The starting design is a 126-residue nanobody, modelled against a periplasmic metal-binding protein-related protein from Cellvibrio, or possibly one domain of it.

The target's sequence is: MTTLLVKNMTCGSCARHITQAVKALDPDAQLTIDIPARKVSIDSTQPVGDLVKAIEAVDYEVAVASE

The nanobody's sequence is: EVQLVESGGGLVQAGDSLRLSCTASGRTSGILLHAWFRQAPGKEREFVSVISWVVRFIDYADSVRGRFSISADSAKNTVYLQMNSLKPEDTAVYYCAVSEWYRKSKGYPPDFYAHWGQGTQVTVSS

In silico complex, binder last:
């Protein structure tokens, strides 16, 4: 389970683009998205760096949540 | 907090090489980008180079591409800047900076970086 912060995820279409980007990398990924908190929790076997790159590729700033 | 300590600066002649080091300590677990900036007298702080070992990314300012090389020892939270073929225009205070955020293609403005070192002076005489 990887939790990411996604700085400009402000609406449902943002969440949909992020979900599509993650699923393109890992079709079996399960996501939980909290738009007000700007958090995306991802259950995936992909390395965290690849998840970060996938989301940045659709034009979002991304951080790994450390707590 | 994160503390950054730069070292390796000095006075050299045009054409010489120097290797700068930056060691991060404290709460380093969230750092995604490690960058070098420099500020010459009377000028704004400018981007030099960036590395991320988490996302395997390296980039350079055009003015230093081919002459400078950035590398990392991630186990020691240390990044290095190898500066070859130094020119008088490379004279500046060199700063290490880090960001917890990743973006690749939006430029490298100083305000994207939350933590900075105190800087190390590099002087290249003609």
């Amino acid at each position: 389970m990887t939790t990411l912060l996604v700085k400009n995820m402000t609406c449902g279409s943002c969440a949909r683009h992020i979900t599509q980007a993650v699923k393109a990398l890992d079709p079996d990924a399960q996501l939980t998205i909290d738009i007000p908190a700007r958090k995306v929790s991802i259950d995936s076997t992909q390395p965290v760096g690849d998840l970060v790159k996938a989301i940045e590729a659709v034009d979002y700033e991304v951080a790994v949540a450390s707590e | 907090e994160v503390q950054l300590v730069e070292s390796g600066g000095g006075l050299v002649q045009a054409g010489d090489s120097l290797r700068l080091s930056c060691t991060a300590s404290g709460r380093t677990s969230g750092i995604l980008l490690h960058a070098w900036f420099r500020q010459a007298p009377g000028k704004e702080r400018e981007f030099v180079s960036v590395i991320s070992w988490v996302v395997r990314f390296i980039d350079y300012a055009d003015s230093v591409r081919g002459r400078f090389s950035i590398s990392a020892d991630s186990a020691k939270n240390t990044v290095y800047l190898q500066m070859n073929s130094l020119k008088p225009e490379d004279t500046a205070v060199y700063y290490c900076a880090v960001s917890e955020w990743y973006r690749k293609s939006k430029g490298y403005p100083p305000d994207f970086y939350a933590h900075w070192g105190q800087g190390t002076q590099v002087t290249v005489s003609s």

Numbering runs sequentially along each chain, without an antibody scheme. Every structure and outcome here is computed, with a prediction model scoring the interface in place of any experiment.

The nanobody sits across a helix and a strand of the target. In CDR3, Trp101 and Tyr102 lie along the strand, Arg103 and Lys106 form salt bridges with the target's Glu61 and Asp59, and Lys104 and Phe112 add contacts nearby. Val55 in CDR2 rests on the helix, and Leu32 in CDR1 touches the target's Val64. Each step mutates the running best and is compared with it.

We begin with W101K in CDR3, which is predicted to impair binding. Tryptophan covers the target's Leu5, Lys7, Glu61, Val62 and Ala63, and with lysine the model cannot place the nanobody reliably. A thin, charged chain is probably a poor substitute for that broad ring.

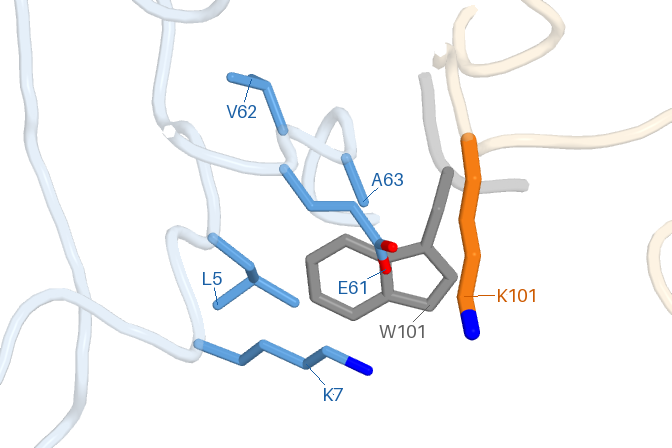
W101K beside the target's Leu5, Lys7, Glu61, Val62 and Ala63, with the old side chain gray, the new one orange and target residues blue. These views use one predicted model apiece and draw its polar contacts as dashes; the description keeps to bonds found in a majority of the models.

Next door, Y102A is inferior by the score. Tyrosine lies against the target's Val52 and Glu56 and makes a backbone-to-backbone hydrogen bond with Val62. Alanine could in principle keep that bond, yet the pose becomes uncertain, suggesting that the ring matters.

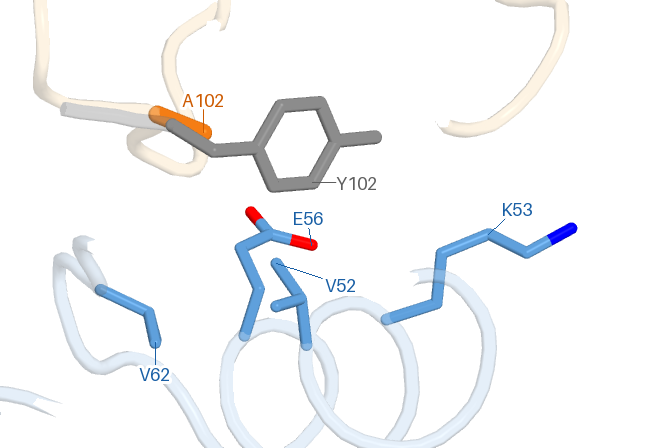
Y102A near the target's Val52, Glu56 and Val62.

With Y102R, computed binding also goes down, and no dependable pose emerges. Arginine is long and might pair with the target's Glu56, but apparently cannot replace an aromatic face against Val52.

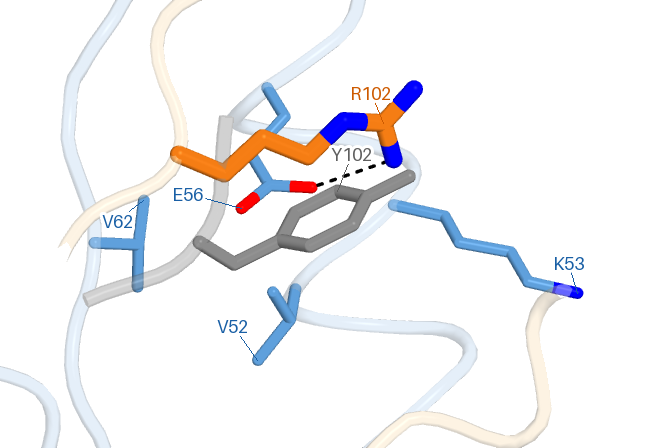
Y102R with the target's Val52, Lys53, Glu56 and Val62.

Moving to CDR2, V54R is predicted to improve binding. Valine only grazes the target's Val48 and Gly49, and arginine does the same while also brushing Val64. Such light contacts do not explain the gain. V54R enters the running best.

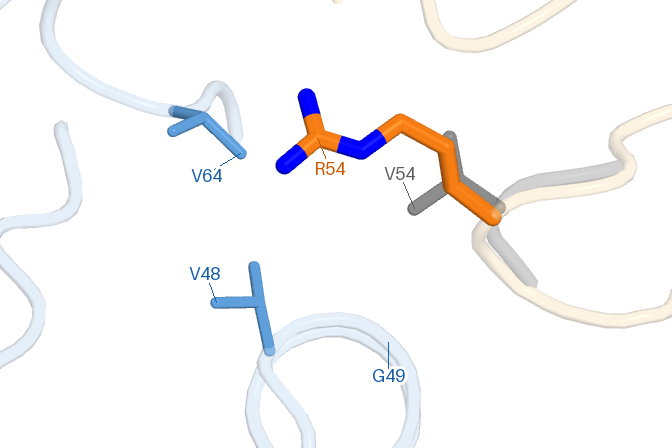
V54R beside the target's Val48, Gly49 and Val64.

The mutation K104D, in CDR3, sends computed binding sharply down. The backbone of Lys104 hydrogen-bonds to the target's Glu56, whereas the aspartate variant has no reliable placement. The likely trouble is a negative charge brought close to the target's acidic Glu56 and Asp59.

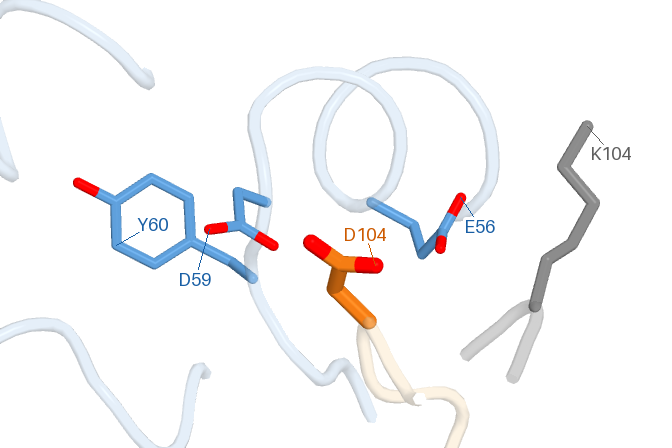
K104D near the target's Glu56, Asp59 and Tyr60.

Back in CDR2, V55Q is far inferior by the score. In the running best, Val55 nestles against Val52 and Lys53 of the target helix, with a backbone hydrogen bond to Lys53. Glutamine leaves the pose unresolved, perhaps because a longer, polar chain fits this close contact badly.

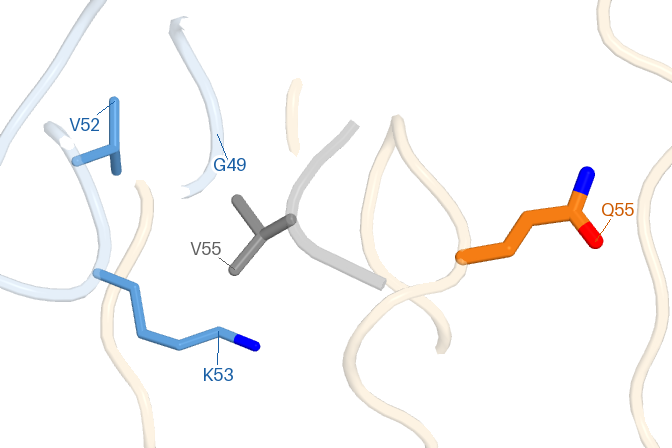
V55Q against the target's Gly49, Val52 and Lys53.

Combining V55A with F112I is predicted to impair binding greatly. Alanine shortens the side chain on the helix, and isoleucine removes the ring that touches the target's Glu61. The model finds no trustworthy arrangement, and we cannot divide the blame.

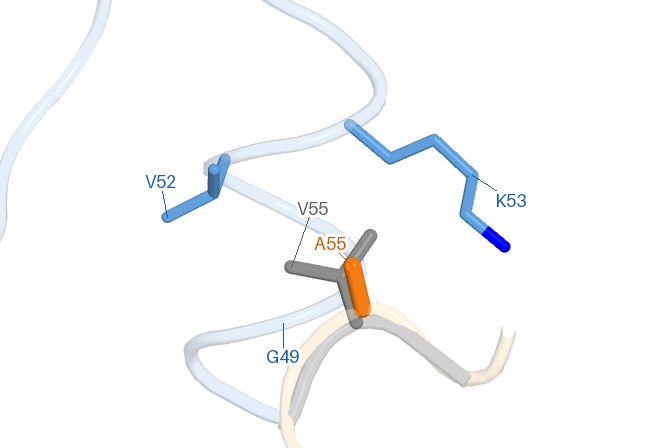
V55A with the target's Gly49, Val52 and Lys53.

In CDR1 we try G30H, and computed binding goes up substantially. Glycine has no lasting contact, while histidine hydrogen-bonds to the backbone of the target's Val64 and leans on Ala65. The binder's Arg54 also gains a salt bridge with the target's Glu67, so the benefit plausibly comes from securing the strand's far end in two places. G30H is carried forward.

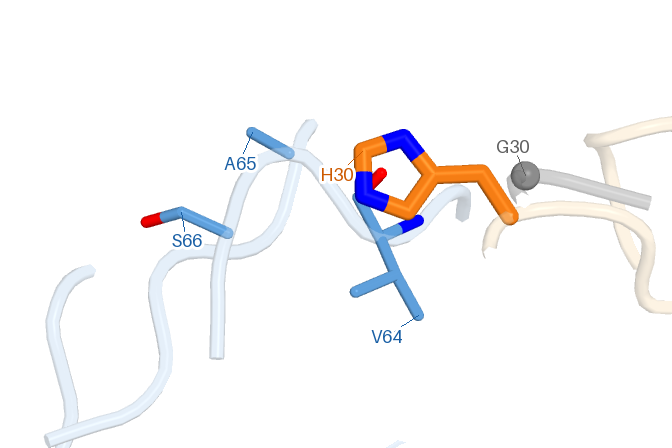
G30H beside the target's Val64, Ala65 and Ser66.

Y102I proves far inferior by the score. The model no longer settles on a pose, so tyrosine's contacts with the target's Val52, Glu56 and Val62 are in doubt. Taken with alanine and arginine, this suggests that the site needs tyrosine's shape, and that a hydrophobic side chain alone is not enough.

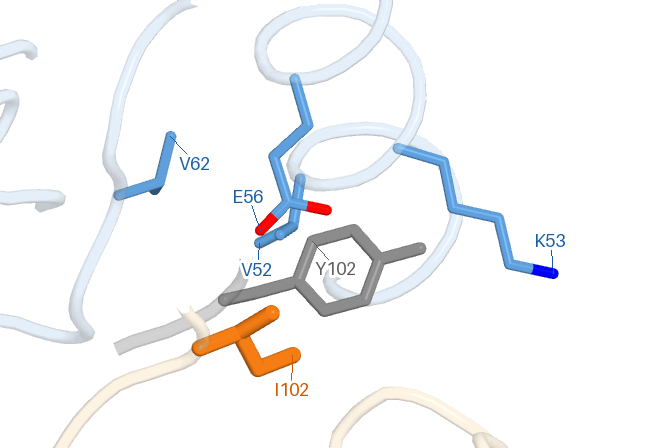
Y102I near the target's Val52, Glu56 and Val62.

Two CDR3 mutations together, G107V and P109L, are predicted to improve binding greatly. Neither position holds a steady contact before or after, but the interface shifts. The binder's His30 now rests on Val64 as Leu32 leaves it, Val55 trades its packing on Lys53 for Gly49, and Arg103 moves against Asp59, giving up its salt bridge with Glu61.

These exchanges do not clearly explain the gain. Replacing glycine and proline may reshape the loop, though neither mutation can be credited alone. Both join the running best.

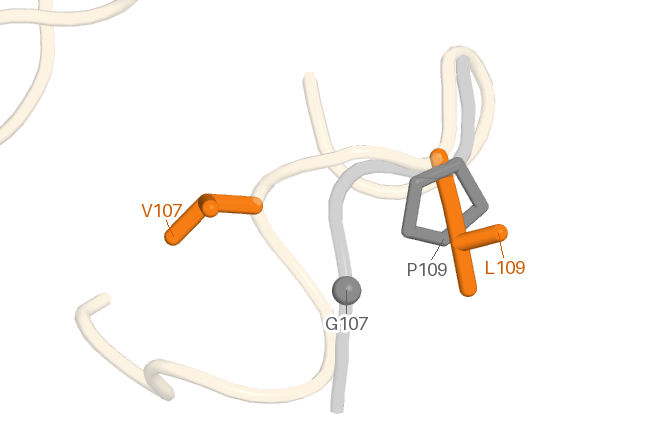
G107V and P109L, with no target residue close enough to be drawn.

When H30M is paired with R103H, computed binding goes down. Methionine still touches the target's Ala65 but loses the hydrogen bond and packing at Val64. His103 stays against Glu61, but has only a hydrogen bond to Asp59 where arginine had a salt bridge. Either loss could matter, and renewed contact between the binder's Leu32 and the target's Val64 does not make up the difference.

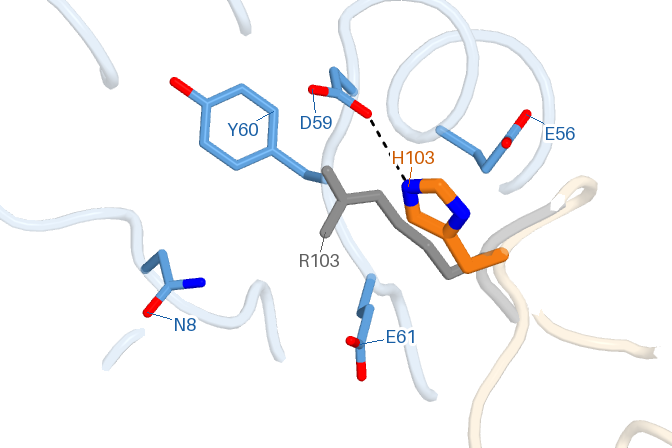
R103H among the target's Glu56, Asp59, Tyr60 and Glu61.

The pair R54Y and F112V is much inferior by the score. Tyrosine settles on the target's Val48 but gives up the salt bridge with Glu67, and valine no longer reaches Glu61 as Phe112 did. New packing seems a poor trade for those two contacts, though their shares are unknown.

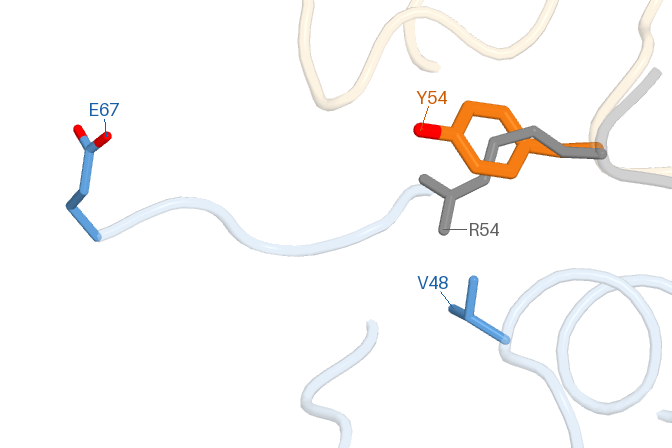
R54Y with the target's Val48 and Glu67.

For V55P, the prediction is severely impaired binding. Valine sits on the target's Gly49 and Val52 with its backbone bonded to Lys53, and the proline variant cannot be placed with confidence. Proline restricts the backbone and lacks an amide hydrogen, which may disturb this fit.

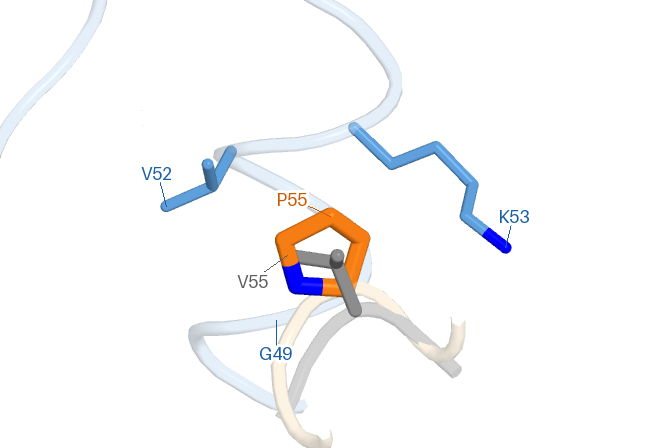
V55P near the target's Gly49, Val52 and Lys53.

R54I, made alone, lowers computed binding. Isoleucine merely skims the target's Val48 and Gly49, and the salt bridge with Glu67 disappears. The binder's His30 also loses its hydrogen bond to Val64 and its contact with Ala65, hinting that Arg54 and His30 support each other.

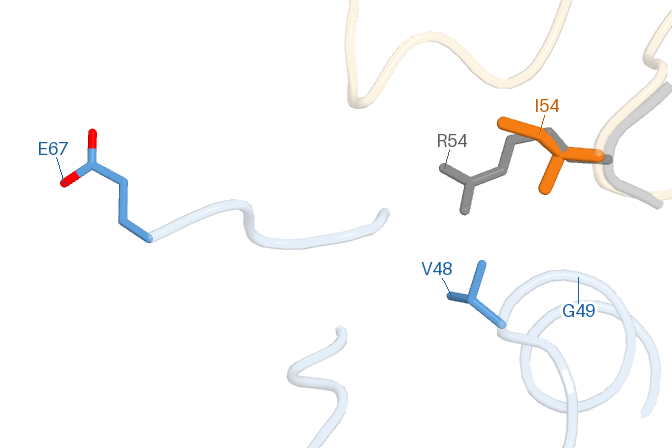
R54I beside the target's Val48, Gly49 and Glu67.

With H30D, the design is far inferior by the score. Aspartate hydrogen-bonds to the target's Ser66 but abandons histidine's contacts with Val64 and Ala65, and the binder's Arg54 loses its bridge to Glu67. An acid so near that glutamate may be unwelcome.

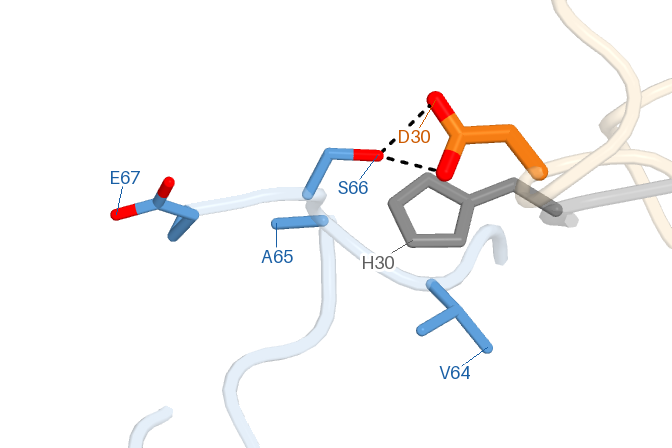
H30D along the target's Val64, Ala65, Ser66 and Glu67.

H30G together with V55R brings a steep fall in computed binding, and the pose becomes unreliable. Glycine removes a side chain already shown to help on the strand, while arginine puts bulk and positive charge near the target's Lys53. Both could contribute.

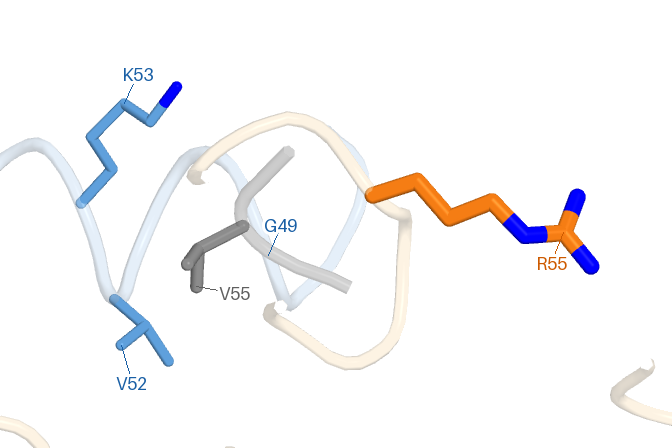
V55R against the target's Gly49, Val52 and Lys53.

Placing tyrosine at both sites, H30Y and V55Y, is predicted to impair binding heavily. The model offers no firm pose to show what replaces the strand and helix contacts. The larger rings may crowd either site, but this step cannot say which.

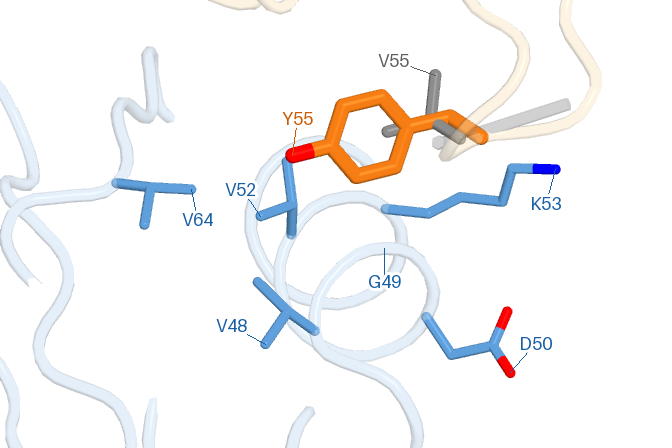
V55Y near the target's Val48, Gly49, Val52 and Lys53.

The mutation K104R leaves computed binding about level. Arginine keeps the backbone hydrogen bond to the target's Glu56, and the neighboring Arg103 gains a salt bridge to that residue without evident benefit. Unlike aspartate, either basic side chain seems to suit this spot. The running best keeps lysine.

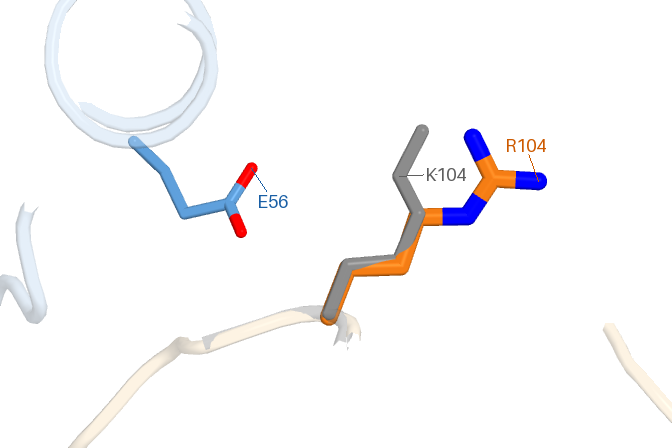
K104R beside the target's Glu56.

The best design overall carries G30H, V54R, G107V and P109L. It is far superior to the start by the score, and its interface is modelled with confidence.

Its sequence is: EVQLVESGGGLVQAGDSLRLSCTASGRTSHILLHAWFRQAPGKEREFVSVISWRVRFIDYADSVRGRFSISADSAKNTVYLQMNSLKPEDTAVYYCAVSEWYRKSKVYLPDFYAHWGQGTQVTVSS

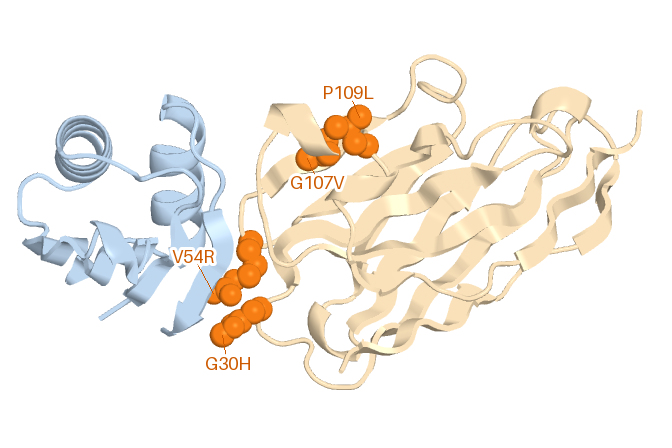
The final complex, with the target pale blue, the binder pale orange and side chains that differ from the start as orange spheres.

So what does this target want? The predictions favor an aromatic core in CDR3, with Trp101 spread over the target's Leu5, Lys7 and residues 61 to 63, and Tyr102 against Val52 and Glu56, its backbone paired with Val62. On the helix they favor a compact valine at binder position 55. At the strand's far end, they favor His30 bonding to the target's Val64 and Arg54 pairing with Glu67.

Around the target's acidic Glu56, Asp59 and Glu61, the predictions favor positive charge, with lysine or arginine at binder position 104. In the final model, Arg103 bridges to Asp59, Lys106 bridges to Glu61, and Phe112 rests on Glu61, though none is tested alone. The binder's Arg56, also untested, pairs with the target's Asp50 but lies near the like-charged Lys53. Away from the interface, Val107 and Leu109 are favored as a pair.

The predictions argue against aspartate at binder positions 30 and 104, glutamine or proline at 55, trading Arg54 for a hydrophobic residue, and giving up the rings at 101 and 102.